# An antibody Fv against an HTH cro/C1-type domain

## The starting interface

We began with an antibody Fv whose heavy-chain loops lay across a small helical target, an HTH cro/C1-type domain-containing protein.

The starting design: VH: EVQLVESGGGLVQPGRSLRLSCTASGFNFTEHFMDWVRQAPGKGLEWVAEIDNPDSEVHTEYAESVKGRFTISRDDSKSIVYLQMNSLRTEDTALYYCTRLLIEIENDREFAWLDVWGKGTTVTVSS VL: DIQMTQSPSSVSASVGDRVTITCRASQSISNNLNWYQQKPGKAPKLLIYKASTLQSGVPSRFSGSGSGTDFTLTISSLQPEDFASYFCQQIDRIPLTFGGGTKVEME

The target: MKTKVKELRTEVKMTQQQLADLVYVSSRTIISIEKGQYSPSLMLAYRMAQVFGVTVEDLCCLKENKELEDRQYEDL

Modelled complex:
């Protein structure tokens, strides 16, 4: 899943560990989200969105991710 | 096939330096955390260091016993992990393994394990 | 740091025996515990992760149990290839720490 977590976090000069602490996960979880290897739960996405003052839809790029996923169904 | 091959071990005097190398093959190297684990002769296993992501926010972690003396690094273009070992002491004498860390996250909870190990390279620190 | 206390340090057993190895964490680690097997002159090999999940290719005679602080590795019927050392490892927090090991030897 594509997210804006890295971009928003680095814009405010926050470390991965600082974000992890604010949202009650490990720094490796933050790294995995930023690399697109893990999709956060809805509540984790909401907590991160609150840290950055954005919506979950913007943070998690939901429009773009939905379009990519929908292509799988169009091939049926 | 997934393989990790260590090199660069040897006999050195206390206070000197060595650089270990670990060449990875058979997997997408850039997507994985990599660790070093050591085993002193006739002793158990001791975690040494961990690295992921070689960009401007490289993740590195160190055991307290080596912090400030050892530096882990990686070259993703060559699929190599390095361990620079400075100010070596006799207690650093061990077989040094390169390992791959797998991470699984379920419901925001992290699990991890060292699923692939190299054969190790021997470091002996003796006067 | 989380200390891992493993017992016994060694056990003498015969082929066919049930062998039980325990591991205790100094603080709760939930189920963030792994088990490794190491034969003489060889690198460790992952057996079990997440306390009870068998790694691919590991025989079903191996099982893991426990959560929190107390964990057990069981070999239900020891085979000749199972004579080795066994290590637990916590992954709940840095630094990663291993138990002291248990050597399983032929009686």

All structures and binding outcomes here were computed, not measured. Binder residues carry H: or L: for the heavy or light chain, target residues have no prefix, and numbering is sequential along each chain.

The target's R28 formed salt bridges with H:E50 and H:E110, while H:F33, H:L101 and H:I103 lay against it. In CDR-H2, H:D52 paired with K35 and H:E57 with R9. In CDR-H3, H:I105 rested on T29 and Y38, and H:D108 hydrogen-bonded to Y38 and S41.

## Around K35 and R28

With H:E31D/H:N53I/H:A112V in place, the Fv was predicted to bind about as before. H:I53 found contacts with I31 and K35 that asparagine had lacked, while the other two positions stayed marginal. Loss of the H:D52 salt bridge may have offset that gain. The start remained our working design.

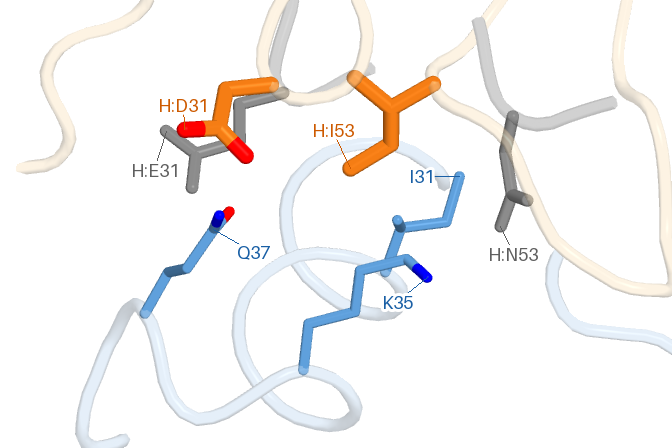
H:N53I and H:E31D near I31, K35 and Q37, with the old binder laid onto the new pose, old side chains gray, new ones orange and target residues blue. Here and below, any dashes link polar atoms that lie close in one sampled model; only those that persist from model to model count as bonds in the text.

H:I103M/H:E110D/L:Q55H was likely an improvement, and became the working design. Methionine still lay against R28, and the shorter acid kept both the R28 salt bridge and a hydrogen bond to S26. Nearby, H:D108 gained a backbone hydrogen bond to T29, while L:H55 stayed off the target. CDR-H3 may have seated better, though no single mutation could be credited.

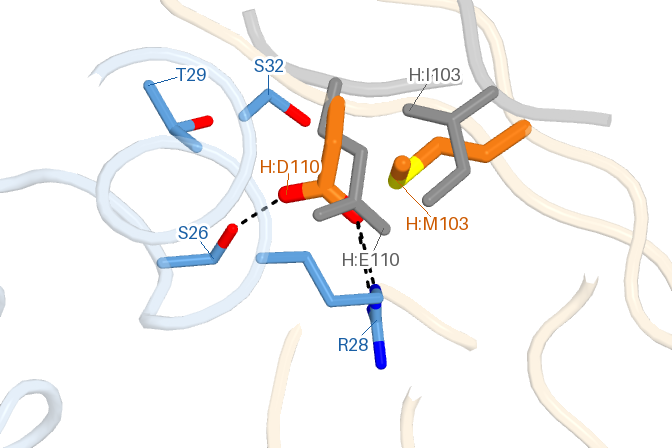
H:E110D and H:I103M beside S26, R28, T29 and S32.

Modelling placed H:E50R/H:L101D/H:I105Q far below the working design. Neither H:R50 nor H:D101 held a steady contact, so one salt bridge to R28 was gone. Replacing an arginine's acidic partner with another arginine probably cost more than H:Q105 recovered through new hydrogen bonds to S32 and the R28 backbone.

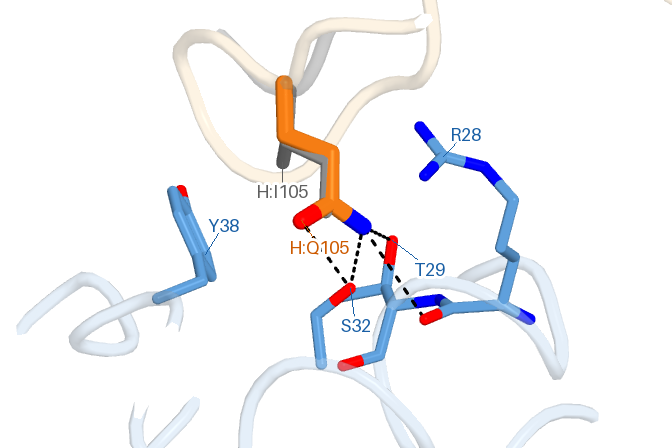
H:I105Q with R28, T29, S32 and Y38.

## The acids of CDR-H3 and CDR-H2

The H:D108I/H:R109K/H:D110L mutant was expected to lose much of its affinity. The two aspartates had bonded to S26, R28, T29, Y38 and S41, and hydrocarbon side chains can supply neither hydrogen bonds nor charge. That explanation was only an inference, because the mutant could not be placed reliably.

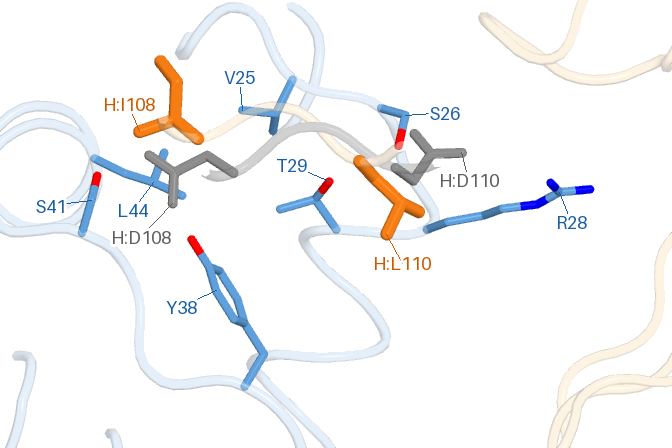
H:D108I and H:D110L near S26, R28, Y38 and S41.

Once H:E50R/H:D52H/H:D110R was introduced, predicted binding became far looser. Both acidic partners of R28 had turned positive, and H:D52, then resting on I31, had changed too. Charge repulsion was a plausible cause, but there was no trustworthy structure to inspect.

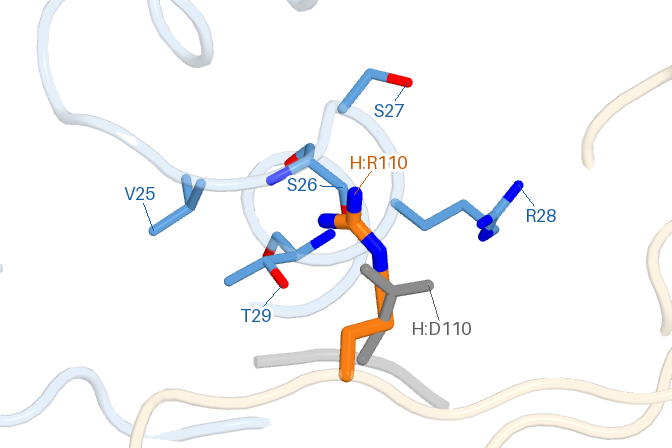
H:D110R near S26, S27 and R28, with the mutant laid onto the earlier design's pose.

H:F33Y/H:N53Y/H:E57Q/H:D108W was likely a large setback. The first three positions had touched R28, I31, K35 and R9, and the fourth put a bulky indole where a small carboxylate had bonded to Y38 and S41. The new binding arrangement was uncertain, and the blame could not be divided.

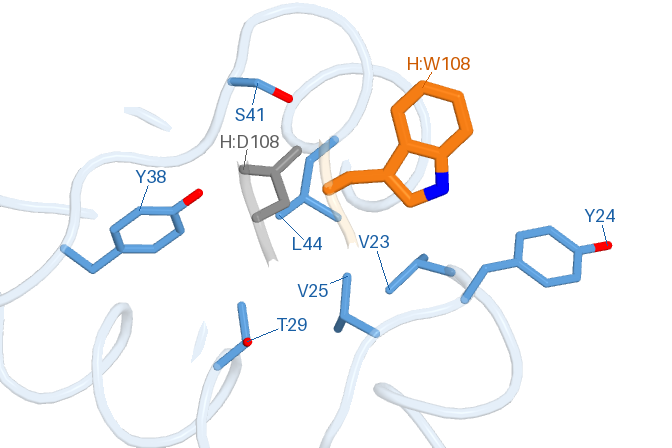
H:D108W among V25, T29, Y38, S41 and L44.

The prediction put H:E57D/H:A112V above the working design, and both mutations were carried forward. Aspartate kept the R9 salt bridge while shedding glutamate's contact with Q16 and its close approach to the like-charged E34. Valine reached R28, which alanine had not. Less repulsion, fuller packing or both could explain the gain.

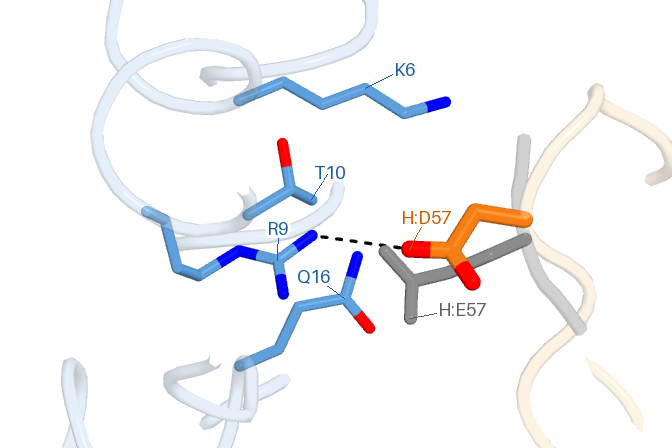
H:E57D with K6, R9, T10 and Q16.

The H:E50Y/H:D57N/H:D108Y mutant was predicted to lose affinity heavily. It removed the acids facing R28, R9 and the Y38–S41 loop all at once. No dependable complex emerged, perhaps because neutral replacements could not sustain those attachments.

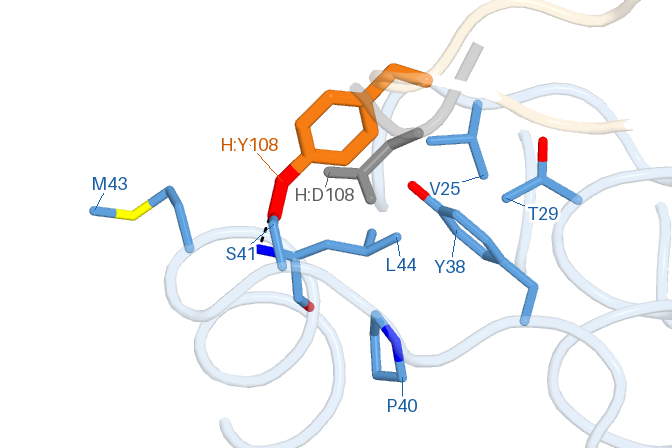
H:D108Y near T29, Y38, P40 and S41.

With H:N53R/H:D55P/H:D108Y, the Fv was expected to bind far more loosely. H:N53 had hydrogen-bonded to K35 and H:D55 had leaned on it, so CDR-H2 became more positive beside a lysine. Tyrosine again replaced the aspartate at S41. Either change could have hurt, but the modelled placement was too doubtful to tell.

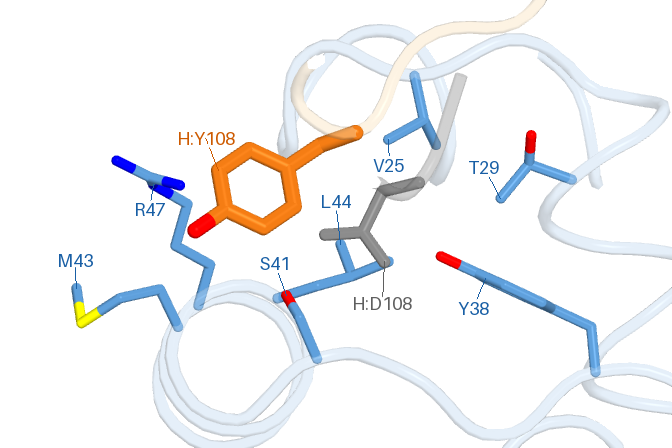
H:D108Y near Y38, S41, L44 and R47.

## The I31 face and the edge of the light chain

H:E31D/H:N53I was likely a wash. In CDR-H1, H:D31 gained a hydrogen bond to Q37. H:I53 gave up asparagine's hydrogen bonds to K35 for nonpolar contact with I31 and K35, while H:H59 left I31. The exchanges apparently balanced, and the working design stood.

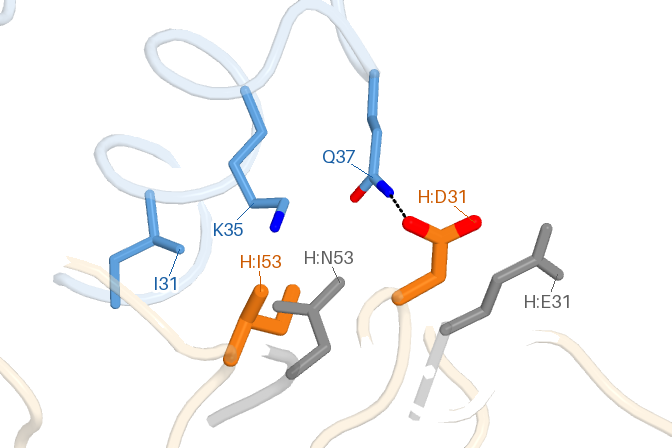
H:N53I and H:E31D facing I31, K35 and Q37.

Modelling placed H:F33I/H:R109Y/L:I94V level with the working design, and it was not retained. Isoleucine lost the ring's contacts with R28 and I31, H:Y109 only grazed the target, and L:V94 fell out of reach. H:D110 gained packing against R28, but the contacts did not really explain why the losses were tolerated.

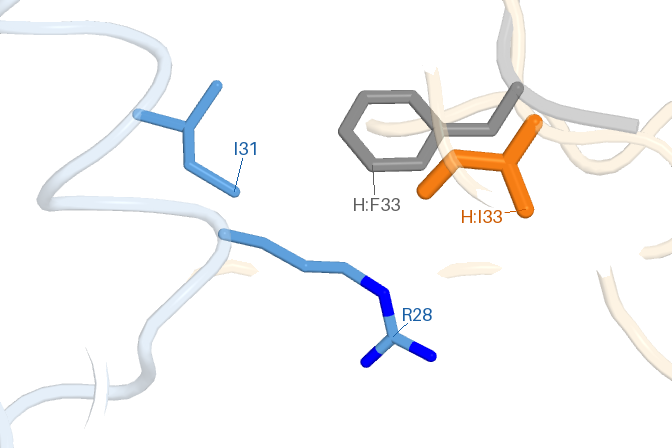
H:F33I with R28 and I31.

The H:L101G/H:D108F/L:I94L/L:L96T mutant was expected to suffer a large drop in affinity, and gave no credible complex. Three of the original residues had merely brushed R28, whereas H:D108 had held a hydrogen-bond network. Suspicion therefore fell on the phenylalanine, although it was not tested alone.

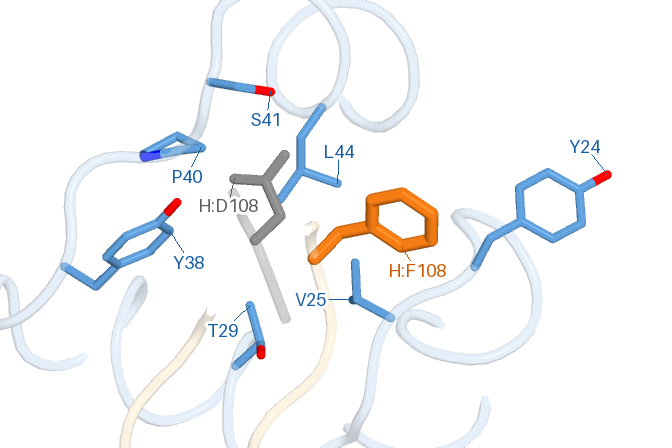
H:D108F near T29, Y38, S41 and L44, with the mutant laid onto the earlier design's pose.

Once H:E31D/H:D52A/H:N53I/L:N31S was introduced, the Fv was predicted to bind more tightly, and this became the working design. Alanine surrendered the K35 salt bridge, H:I53 settled against I31 and K35, and H:P54 gained a backbone hydrogen bond to K35. H:D57 lost R9, and L:S31 made no steady contact. Since H:E31D/H:N53I alone had been neutral, the gain seemed to need one or both added mutations. Perhaps the smaller alanine let the loop resettle.

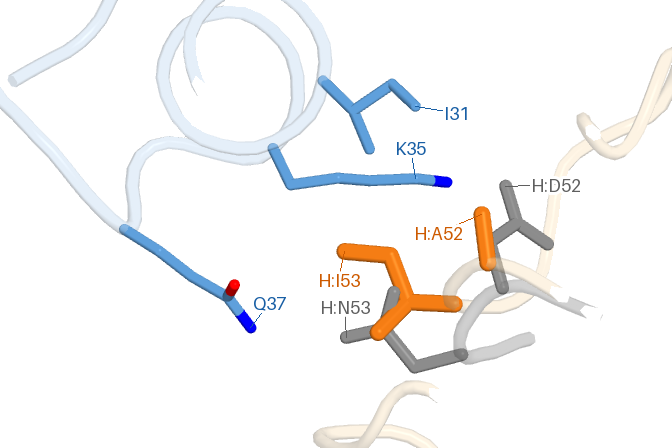
H:N53I and H:D52A beside I31, K35 and Q37.

## From K35 to the Y38 loop

H:D31N/H:I53L/H:I105L/H:D110L was likely a major setback. H:L53 and H:L105 kept their predecessors' partners, and H:N31 made a backbone hydrogen bond to Q37. H:L110 still touched R28, but without the salt bridge or the S26 hydrogen bond, suggesting that packing alone could not replace the acid.

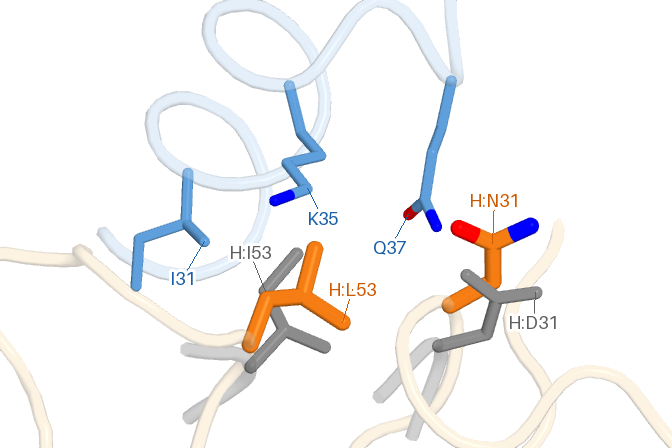
H:I53L and H:D31N with I31, K35 and Q37.

The prediction put H:I53Q/H:P54M/H:I105T far below the working design. Glutamine traded I31 for a hydrogen bond to Q37, methionine kept the backbone bond to K35, and threonine still met Y38. Less nonpolar surface or the loss of proline's rigidity may have mattered, but the contacts hardly explained so large a fall.

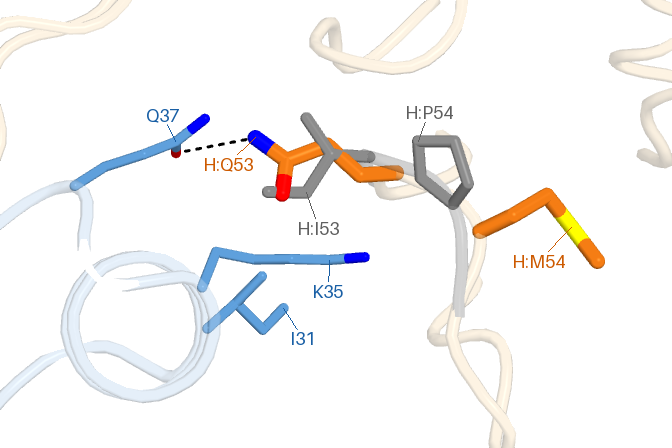
H:I53Q and H:P54M near I31, K35 and Q37.

The H:D55E/H:D108N/H:V112I/L:L96T mutant was predicted to lose a great deal of affinity. Although similar in size to aspartate, H:N108 kept only an S41 hydrogen bond and contact with L44, losing T29, Y38 and the S41 backbone. H:E55 exchanged K6 and Q16 for a K35 salt bridge, H:I112 stayed on R28, and L:T96 was clear of the target. Either disrupted polar network could have contributed.

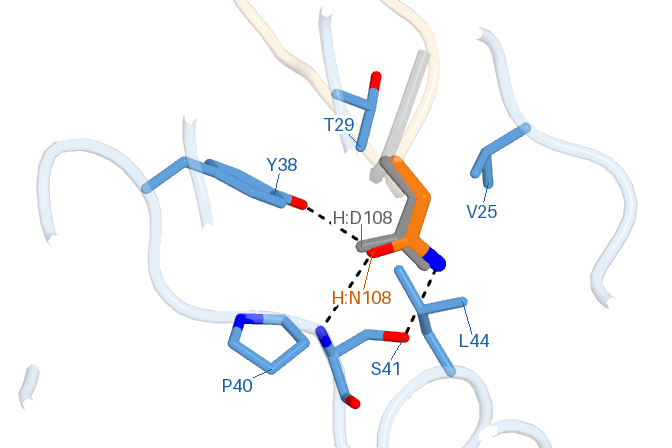
H:D108N among T29, Y38, S41 and L44.

## CDR-H2 and its neighbours

With H:N28T/H:A52N/H:I53D/H:D55G, the Fv was expected to bind much as before, so the working design stayed. Glycine dropped the bonds to K6 and Q16, and H:T28 remained off the interface. In apparent compensation, H:D53 paired with K35, H:N52 covered I31, H:S56 bonded to Q16 and E34, and H:D57 recovered R9.

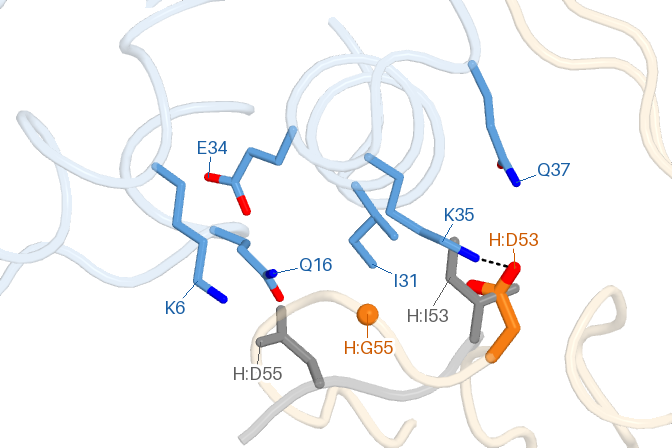
H:I53D and H:D55G with K6, Q16, I31, E34 and K35.

H:F33W/H:S56R was likely a setback. Tryptophan kept R28 and I31 and added a hydrogen bond to Q37, while arginine found a salt bridge with E7. However, H:I53 left I31, and the backbone bond to K35 moved from H:P54 to H:I53. The larger side chains may have displaced the loop.

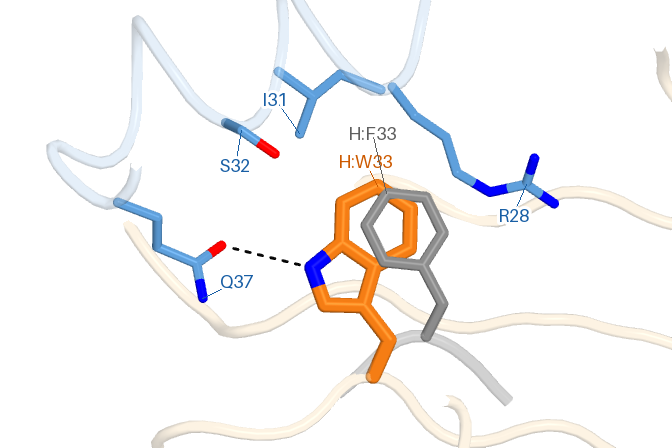
H:F33W beside R28, I31, S32 and Q37.

## The whole interface

The best design carried H:E31D/H:D52A/H:N53I/H:E57D/H:I103M/H:E110D/H:A112V/L:N31S/L:Q55H. It was predicted to bind far better than the start, with a confidently modelled interface.

Its sequence: VH: EVQLVESGGGLVQPGRSLRLSCTASGFNFTDHFMDWVRQAPGKGLEWVAEIAIPDSDVHTEYAESVKGRFTISRDDSKSIVYLQMNSLRTEDTALYYCTRLLMEIENDRDFVWLDVWGKGTTVTVSS VL: DIQMTQSPSSVSASVGDRVTITCRASQSISSNLNWYQQKPGKAPKLLIYKASTLHSGVPSRFSGSGSGTDFTLTISSLQPEDFASYFCQQIDRIPLTFGGGTKVEME

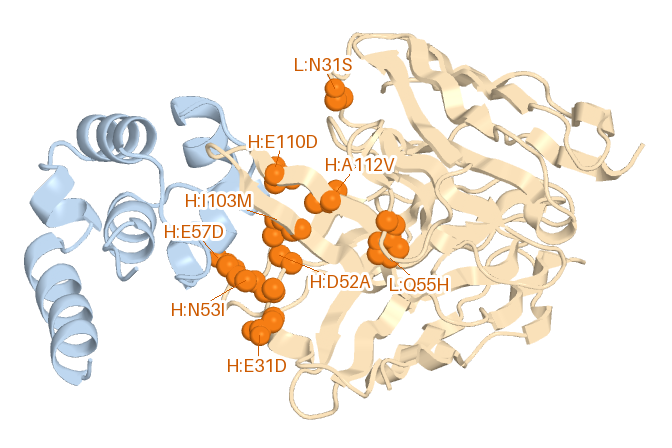
The final complex, with the target pale blue, the binder pale orange and side chains that differ from the start as orange spheres.

So what did this target want? The predictions favored holding R28 between two acids, H:E50 and H:D110, with nonpolar support from H:F33, H:M103 and H:V112. They also favored aspartate at H:108, bonded to the Y38–S41 loop, with H:I105 resting on Y38. Every mutant that removed one of those three acids fared far worse, though always alongside other mutations.

CDR-H2 allowed more freedom. The favored arrangement put H:I53 on I31 and K35 beside a small H:A52, with the H:P54 backbone bonded to K35 and H:D55 paired with K6, but a more polar alternative did about as well. The predictions argued against positive charge facing R28, against hydrophobic or amide replacements at H:108, and against adding bulk for new polar bonds at the expense of existing packing on I31.